The binder covers a mixed surface on an RNA-binding S4 domain-containing protein from Bacteroidota. Its first helix lies against a patch of basic and polar side chains around a tryptophan, while its later helices meet isoleucines on the target's strands and the hydrophobic face of a target helix.

Target sequence: MEVRADTYLWAIRMYKSRTLASEAIKGGKVKLEGDNFKPSHLVKVGEKYTLTISDIKKIIEVTALIEKRGNFELAQKHYTDHSPPQTKQEKLDSVFFNTNIKRPKGAGRPTKKDRRDIFGFNDPN

Starting minibinder sequence: EESSEERYERDERLDREGRRFMRRMRREFERRGLSRAFRQLERVYNFFMYAGEEDARLVAGSDEFRRFMRRMIRRYGMSRRDARRFLFLTGMQ

Predicted starting complex, target first:
Amino acid sequence: MEVRADTYLWAIRMYKSRTLASEAIKGGKVKLEGDNFKPSHLVKVGEKYTLTISDIKKIIEVTALIEKRGNFELAQKHYTDHSPPQTKQEKLDSVFFNTNIKRPKGAGRPTKKDRRDIFGFNDPN
Amino acid sequence: EESSEERYERDERLDREGRRFMRRMRREFERRGLSRAFRQLERVYNFFMYAGEEDARLVAGSDEFRRFMRRMIRRYGMSRRDARRFLFLTGMQ
């Protein structure tokens, strides 16, 4: 079996579309053992890929080839995750950096009504 | 239940729909002088496009995300319809 890197990364659920995977590879957000490569690169078992997403790094090692996207459980059978551990708070900080974090929510005194309004998405005004 | 070919086509279609939605959000936010707010929306959108399933669930269930969405709606005037569309395109619906 031969499978392109963009197809493989989509099939193991690292990207929501093959096009997104291809663009990530072209943009240098995915490295093959530290180097840039082409989306058309044919994946080999044992290769290690480093993916960068909003300062979150994932490191995966190919253990089997797949070209058709299945569920999460199937995807996990085709790679080994070597990513460095991160705390929950570290991941949240990487996503919400500079999103007005200096307005503490405890001081904002949110009410249960405010939470229901957000989650309910009731009819407009 | 969904075939591999149907899944491929759906994923590519949702990607195109998300890009169209984000282009419209960019134009609307920039027209109102809210380019910084749009960059925050885009950062979160891109996170969900590239995140693994576990990280996406962690962020989606966080107080930080809830406060972020509330700010987009109440402070920056994102319509509730657009907020629901954003949640759908990022895999929350």
């Amino acid at each position: 079996m031969e499978v392109r890197a963009d197809t493989y990364l989509w099939a193991i659920r690292m990207y929501k579309s093959r096009t997104l995977a291809s663009e990530a590879i072209k943009g240098g957000k995915v490295k093959l053992e530290g180097d840039n490569f082409k989306p058309s690169h044919l994946v080999k078992v044992g290769e290690k890929y480093t993916l960068t997403i909003s300062d979150i790094k994932k490191i995966i090692e190919v253990t089997a080839l797949i070209e058709k996207r299945g569920n999460f459980e199937l995807a996990q059978k085709h790679y080994t995750d070597h990513s460095p551990p991160q705390t929950k708070q570290e991941k949240l900080d990487s996503v919400f950096f500079n999103t007005n974090i200096k307005r503490p929510k405890g001081a904002g005194r949110p009410t249960k009504k405010d939470r229901r309004d957000i989650f309910g998405f009731n009819d407009p005004n | 239940e969904e075939s591999s070919e149907e899944r491929y086509e759906r994923d590519e279609r949702l990607d195109r729909e998300g890009r169209r939605f984000m282009r419209r959000m960019r134009r609307e936010f920039e027209r109102r002088g809210l380019s910084r707010a749009f960059r925050q929306l885009e950062r979160v959108y891109n996170f969900f496009m590239y995140a693994g399933e576990e990280d996406a669930r962690l962020v989606a269930g966080s107080d930080e995300f809830r406060r972020f969405m509330r700010r987009m709606i109440r402070r920056y005037g994102m319509s509730r319809r657009d907020a629901r569309r954003f949640l759908f395109l990022t895999g929350m619906q």

However plausible they seem, all structures and binding effects here are computed, not measured.

## Step 1: S62R, R74S

Q: With the swaps S62R and R74S, is the binder predicted to become less sticky toward the target?

A: Yes, less sticky, so the starting design remains the current lead. Loop position 62 still rests against target L92, but nearby binder E64 loses that contact. In helix 4, serine gives up the arginine's faint touch on target D114. These small changes do not clearly explain the result.

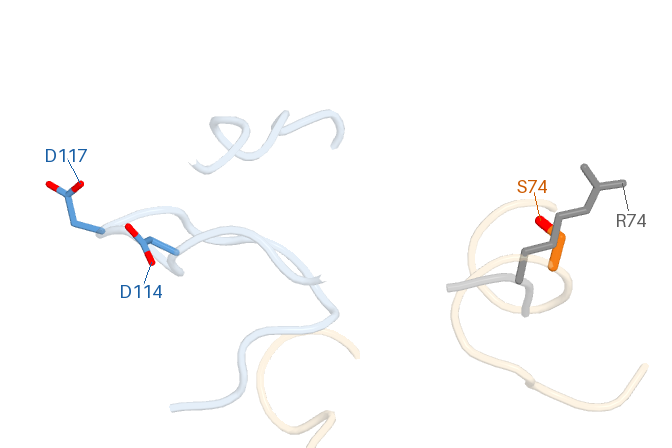
R74S near target D114 and D117, with the old side chain gray, the new one orange and target residues blue. Throughout, dashed lines are the polar contacts of just the one model drawn; some don't hold up in repeat predictions, and the text doesn't count them.

## Step 2: E12D, R74V

Q: True or false: E12D with R74V is expected to cost binding.

A: True, much predicted binding is lost. In helix 1, binder E12 hydrogen-bonds to the backbone of target R18 and T19 and to the T19 side chain. Aspartate keeps only the side-chain bond, probably because it is shorter. Binder V74 finds target F121, but the pose shifts and binder M49 loses its backbone bond with target K16.

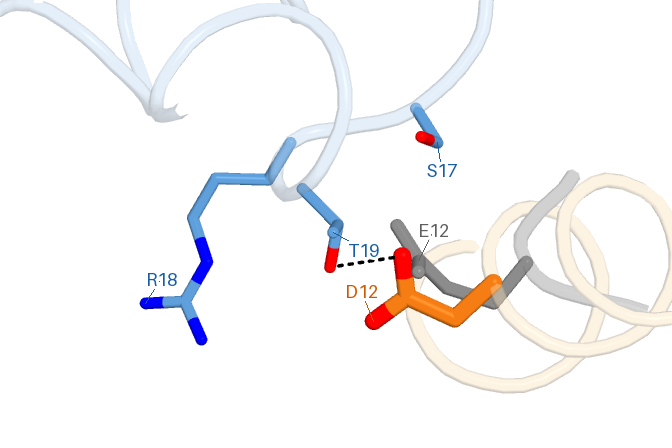
E12D beside target S17, R18 and T19.

## Step 3: S4Y, E12H, V59M

Q: Should the S4Y, E12H, V59M variant be expected to bind worse than the current lead?

A: Yes, far worse. The larger binder Y4 and M59 add contacts with target W10 and L92, respectively. Histidine 12 keeps a bond to the target R18 backbone but none to T19, and the binder moves. Extra packing apparently cannot replace the glutamate's hydrogen bonds.

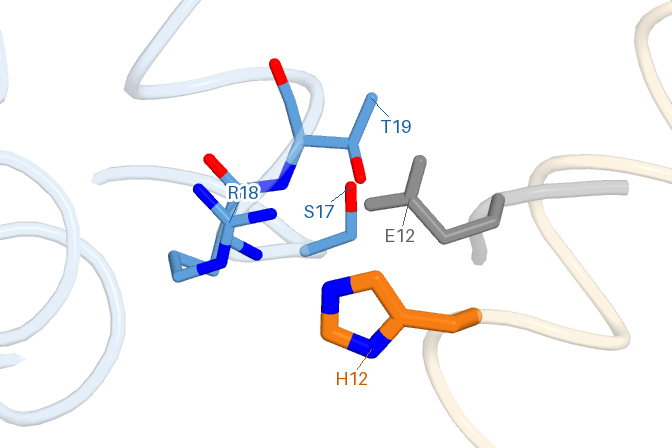
E12H beside target S17, R18 and T19.

## Step 4: M49L, L58R

Q: What impact do M49L and L58R have on predicted binding strength?

A: It decreases. In helix 2, leucine 49 still meets target L20 but loses methionine's packing and backbone bond with target K16. In helix 3, binder L58 lies against target K88 and K91, whereas arginine puts a positive charge near K88. Repulsion may contribute to the altered pose, though neither swap is tested alone.

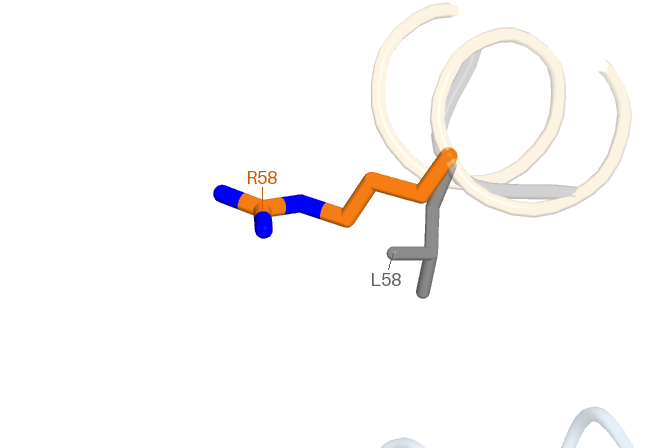
L58R, with the old binder laid onto the new pose.

## Step 5: R43Y, F68M

Q: Do R43Y and F68M improve or spoil modelled binding?

A: They improve it, and both enter the current lead. In helix 2, binder R43 bonds to the backbone of target S94 and V95. In a shifted pose, tyrosine instead hydrogen-bonds to target S54 and N98 and nestles against them and V95. A ring tipped with a hydroxyl plausibly suits this partly polar site. Binder M68 keeps the contact with target F96 and may share the credit.

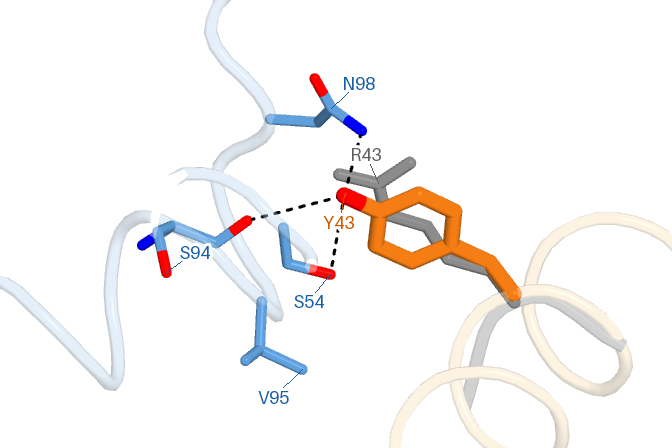
R43Y among target S54, S94, V95 and N98, with the old binder overlaid.

## Step 6: R36W, N46H

Q: Are R36W and N46H predicted to strengthen or weaken binding?

A: Neither; predicted binding stays about the same, and the swaps are not kept. Tryptophan 36 in helix 2 reaches target R103 and P104, where arginine has no lasting partner, but binder M68 leaves target F96. Position 46 only grazes target I53 with either side chain.

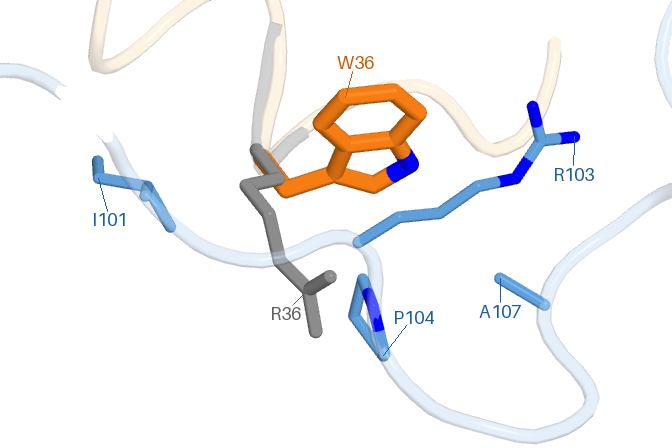
R36W near target R103 and P104, with the old binder overlaid.

## Step 7: D11Y, E12Y

Q: With D11Y and E12Y, does the modelled binder become less sticky?

A: Yes, far less sticky. Binder D11 in helix 1 hydrogen-bonds to target W10 and forms a salt bridge with R69, while tyrosine keeps only its contact with target S17. Tyrosine 12 makes no stable contact at all. Bulky neutral rings seem poor substitutes for carboxylates on this basic patch.

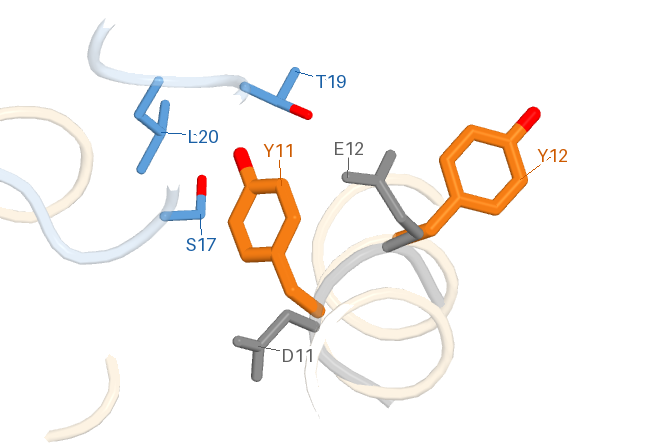
D11Y and E12Y near target S17, T19 and L20, with the old binder overlaid.

## Step 8: Y50W, E53M, Y76M

Q: True or false: Y50W, E53M and Y76M would cost some predicted binding.

A: True, some is lost. Binder Y50 in helix 2 touches target Y15, L20, A24, K29 and I53 and hydrogen-bonds to E23; tryptophan retains only Y15 and I53. In helix 3, methionine 53 gives up a salt bridge with target R13 and packing against F72. Binder position 76 engages the target in neither form.

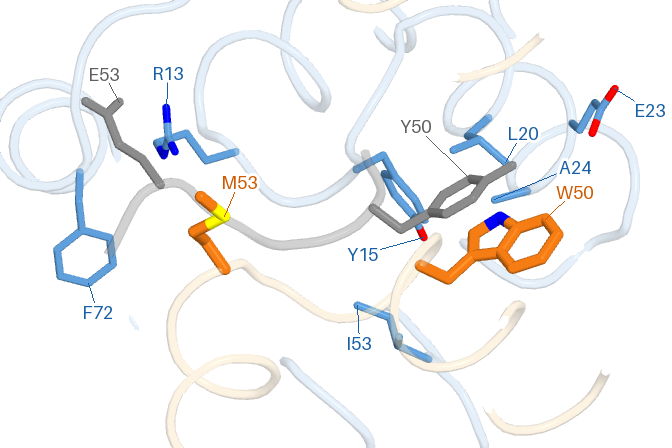
Y50W and E53M with target R13, Y15, E23, I53 and F72.

## Step 9: R7Q, F47Y, F48P

Q: Is the R7Q, F47Y, F48P variant expected to bind worse than the current lead?

A: Yes, much worse. Glutamine 7 in helix 1 preserves the bond to the target R69 backbone. Binder F47 sits among target I53, I56 and V95, but tyrosine keeps only V95 as the pose changes. Its hydroxyl may be unwelcome in this greasy spot, and proline 48 may distort helix 2.

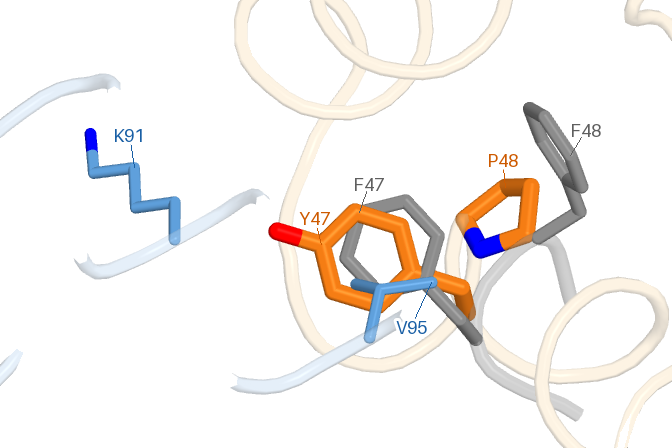
F47Y and F48P near target K91 and V95, with the old binder overlaid.

## Step 10: F48W, A56L, L58P

Q: How do F48W, A56L and L58P affect computed binding strength?

A: It decreases sharply. Binder positions 48 and 56 still only brush target K16 despite their added bulk. Proline 58 reduces leucine's packing against target K88, K91 and L92 to glancing contact, and binder D55 no longer leans on K91. Proline lacks a backbone amide hydrogen and probably disturbs helix 3.

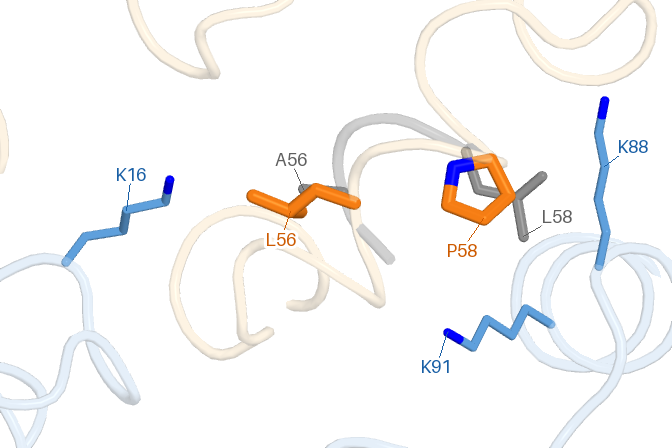
L58P and A56L near target K16, K88 and K91, with the old binder overlaid.

## Step 11: D11I, F48G, L58R

Q: Do D11I, F48G and L58R improve or spoil predicted binding?

A: They spoil it badly. The binder cannot be placed reliably, so its new contacts are unknown. Chemically, isoleucine cannot reproduce the aspartate's bonds to target W10 and R69, glycine may loosen helix 2, and arginine 58 may be repelled by target K88 and K91.

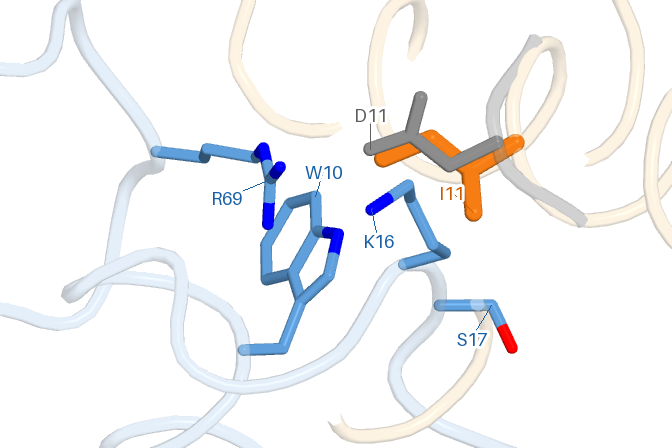
D11I laid onto the earlier pose, beside target W10, K16, S17 and R69.

## Step 12: R19K, T90Q

Q: Are R19K and T90Q predicted to strengthen or weaken binding?

A: They are predicted to weaken it. Lysine 19 in helix 1 preserves the salt bridge with target E23, and glutamine 90 in helix 5 gains a backbone hydrogen bond to target K16. Binder M68 slips off target F96, but the contacts offer no clear explanation.

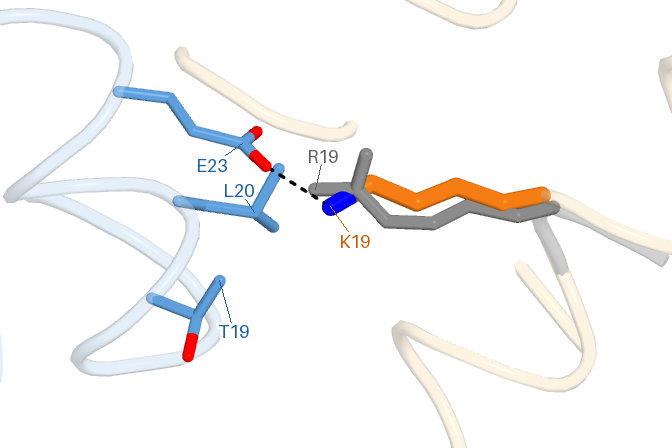
R19K beside target T19, L20 and E23.

## Step 13: D11V, A51M

Q: With D11V and A51M, is the binder expected to become less sticky?

A: Yes, much less sticky. Methionine 51 in helix 2 settles against target I53, I56 and K58, where alanine makes only light contacts. Valine 11, however, loses the bonds to target W10 and R69. The pose shifts and binder S4, R7 and E12 also lose contacts, suggesting that D11 helps seat the whole first helix.

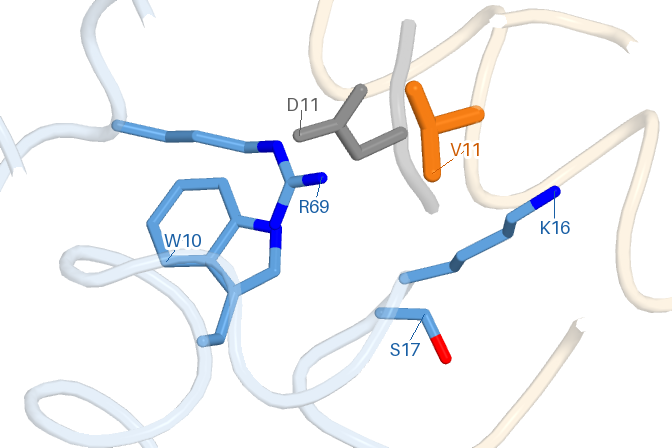
D11V beside target W10, K16, S17 and R69.

## Step 14: V44L, E53M

Q: True or false: V44L with E53M would cost some predicted binding.

A: False; predicted binding improves, and both swaps join the current lead. Their own contacts do not explain why: leucine 44 in helix 2 touches target F96 less than valine does, and methionine 53 loses target R13 and F72. The gain may come from the shifted pose, in which binder Y43 bonds to the target V95 backbone and binder F47 reaches target S54.

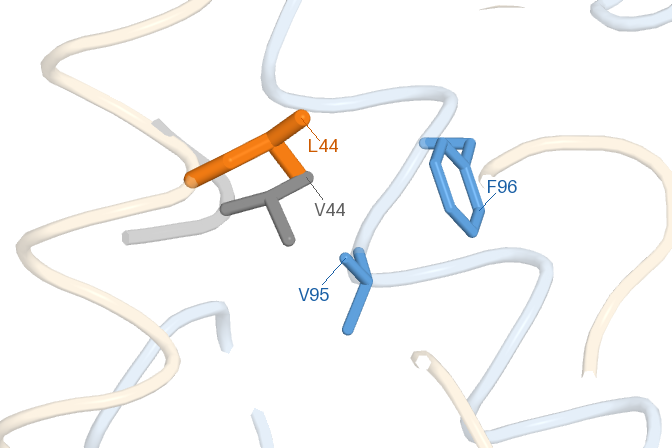
V44L beside target V95 and F96.

## Step 15: Y8F, Y50N

Q: Should we expect the Y8F, Y50N variant to bind worse than the current lead?

A: Yes, worse. Phenylalanine 8 in helix 1 still lies against target W10 and R18 but lacks the hydroxyl that bonds to R18. The smaller asparagine 50 keeps target Y15 and I53 while losing L20, A24 and K29. The pose also moves, and the effects of the swaps cannot be separated.

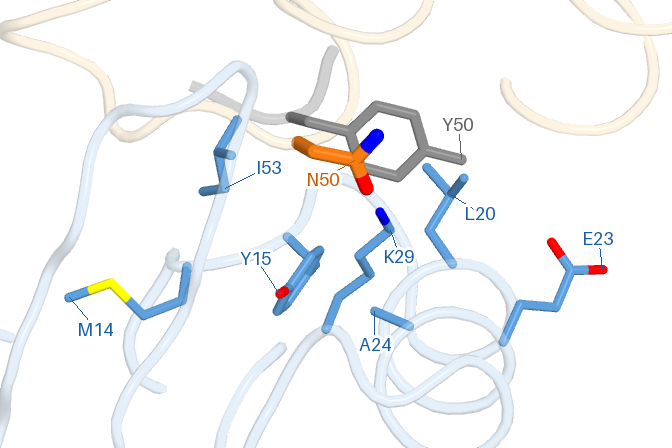
Y50N with target Y15, L20, A24, K29 and I53.

## Step 16: E12A, F47L

Q: What is the impact of E12A and F47L on modelled binding strength?

A: It falls steeply. Alanine 12 loses all the glutamate's hydrogen bonds to target R18 and T19. Leucine 47 holds target V95 but not I53, S54 or I56. A polar anchor and a hydrophobic one erode together, and either could account for the drop.

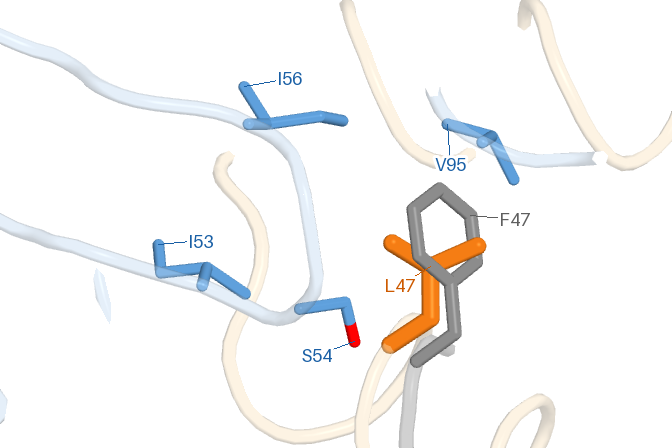
F47L among target I53, S54, I56 and V95.

## Step 17: Y8R, D15E

Q: Do Y8R and D15E improve or spoil computed binding?

A: They spoil it severely. Arginine 8 trades the ring's contacts with target W10 and R18 for a positive charge close to R18, which probably repels it. Further along helix 1, glutamate 15 still touches target L20 but loses aspartate's hydrogen bond to S17, perhaps because it is too long.

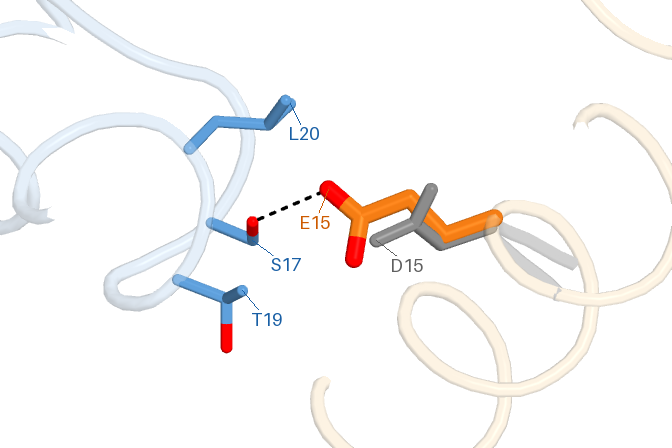
D15E near target S17, T19 and L20, with the old binder overlaid.

## Step 18: R19H, D55G, L58F

Q: Are R19H, D55G and L58F predicted to strengthen or weaken binding?

A: They are predicted to weaken it greatly. No trustworthy arrangement of the complex emerges, so only the old contacts offer clues. The swaps remove the side chains that form salt bridges with target E23 and K91, and replace the leucine fitted against target K88, K91 and L92. Glycine may also destabilize helix 3.

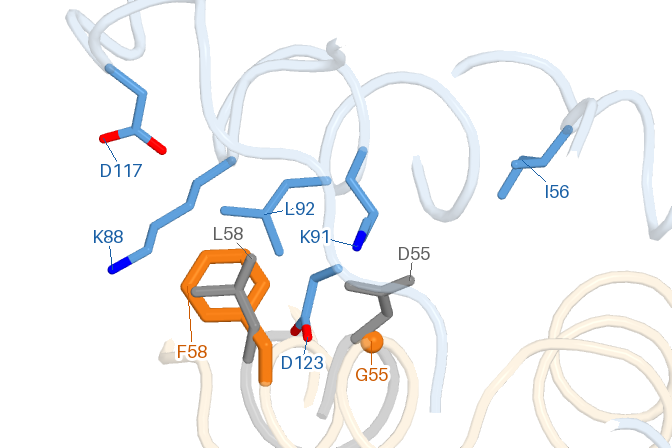
L58F and D55G with target I56, K88, K91 and L92.

## Step 19: Y50N, M53E, M92W

Q: With Y50N, M53E and M92W, is the binder predicted to become less sticky?

A: No, it is predicted to become stickier, and this variant becomes the current lead. Glutamate returns to position 53, restoring the salt bridge with target R13 and contact with F72, along with a backbone bond to R13. In the binder's tail, tryptophan 92 lies against target R13, Y15 and K16, where methionine has no regular partner; its ring plausibly suits these aromatic and cationic neighbours. Asparagine 50 keeps only target Y15 and also appears in the losing variant of step 15, so it may simply be tolerated.

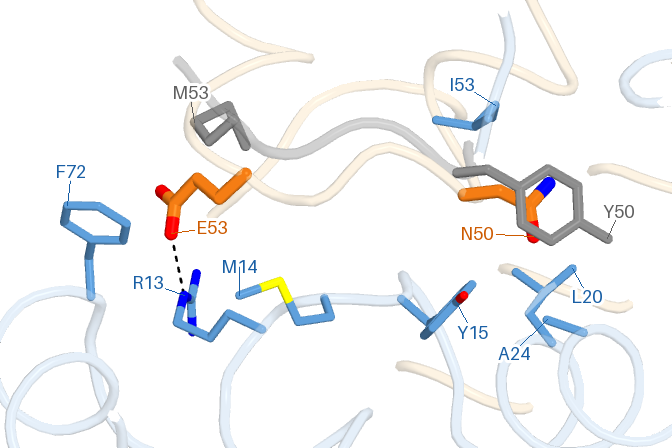
Y50N and M53E with target R13, Y15, L20, I53 and F72.

## The resulting design

The design from step 19 is the best overall: EESSEERYERDERLDREGRRFMRRMRREFERRGLSRAFRQLEYLYNFFMNAGEEDARLVAGSDEFRRMMRRMIRRYGMSRRDARRFLFLTGWQ

It carries R43Y, V44L, Y50N, F68M and M92W. Its interface is modelled with confidence, and it is predicted to bind far better than the starting design.

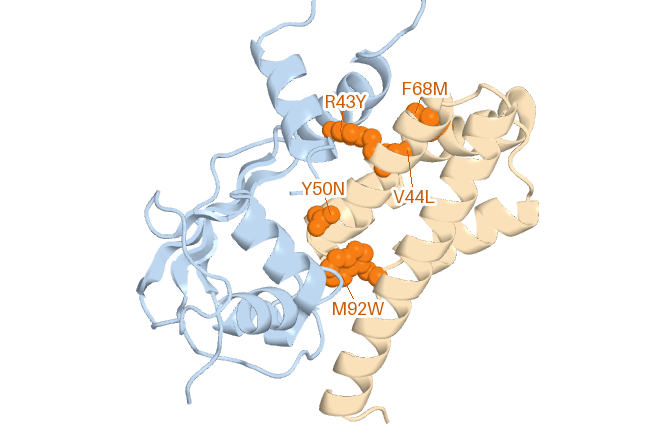
The final complex, with the target pale blue, the binder pale orange and side chains that differ from the start as orange spheres.

## What this target wants

On binder helix 1, the predictions favor acidic side chains of particular lengths: D11 for target W10 and R69, E12 for target R18 and T19, and D15 for target S17. Every variant that alters one of them fares far worse, although each carries other swaps too. Flanking them, binder Y8 offers a ring and hydroxyl to target R18, and binder R19 pairs with target E23.

On helices 2 and 3, they favor well-fitted hydrophobic side chains: binder F47 among target I53, I56 and V95, binder M49 against target K16 and L20, binder L58 along target K88, K91 and L92, and binder L44 and V59 at target F96. Binder Y43 combines packing with bonds to target S54 and N98, while binder D55 pairs with target K58 and K91. Around target R13, the best design places binder E53 and W92, though methionine at 53 also appears in an improved variant.

The predictions argue against shortening or neutralizing the helix 1 acids, putting positive charge at binder position 8 or 58, and placing proline or glycine within the contacting helices. They favor added packing that leaves the polar anchors of helix 1 intact.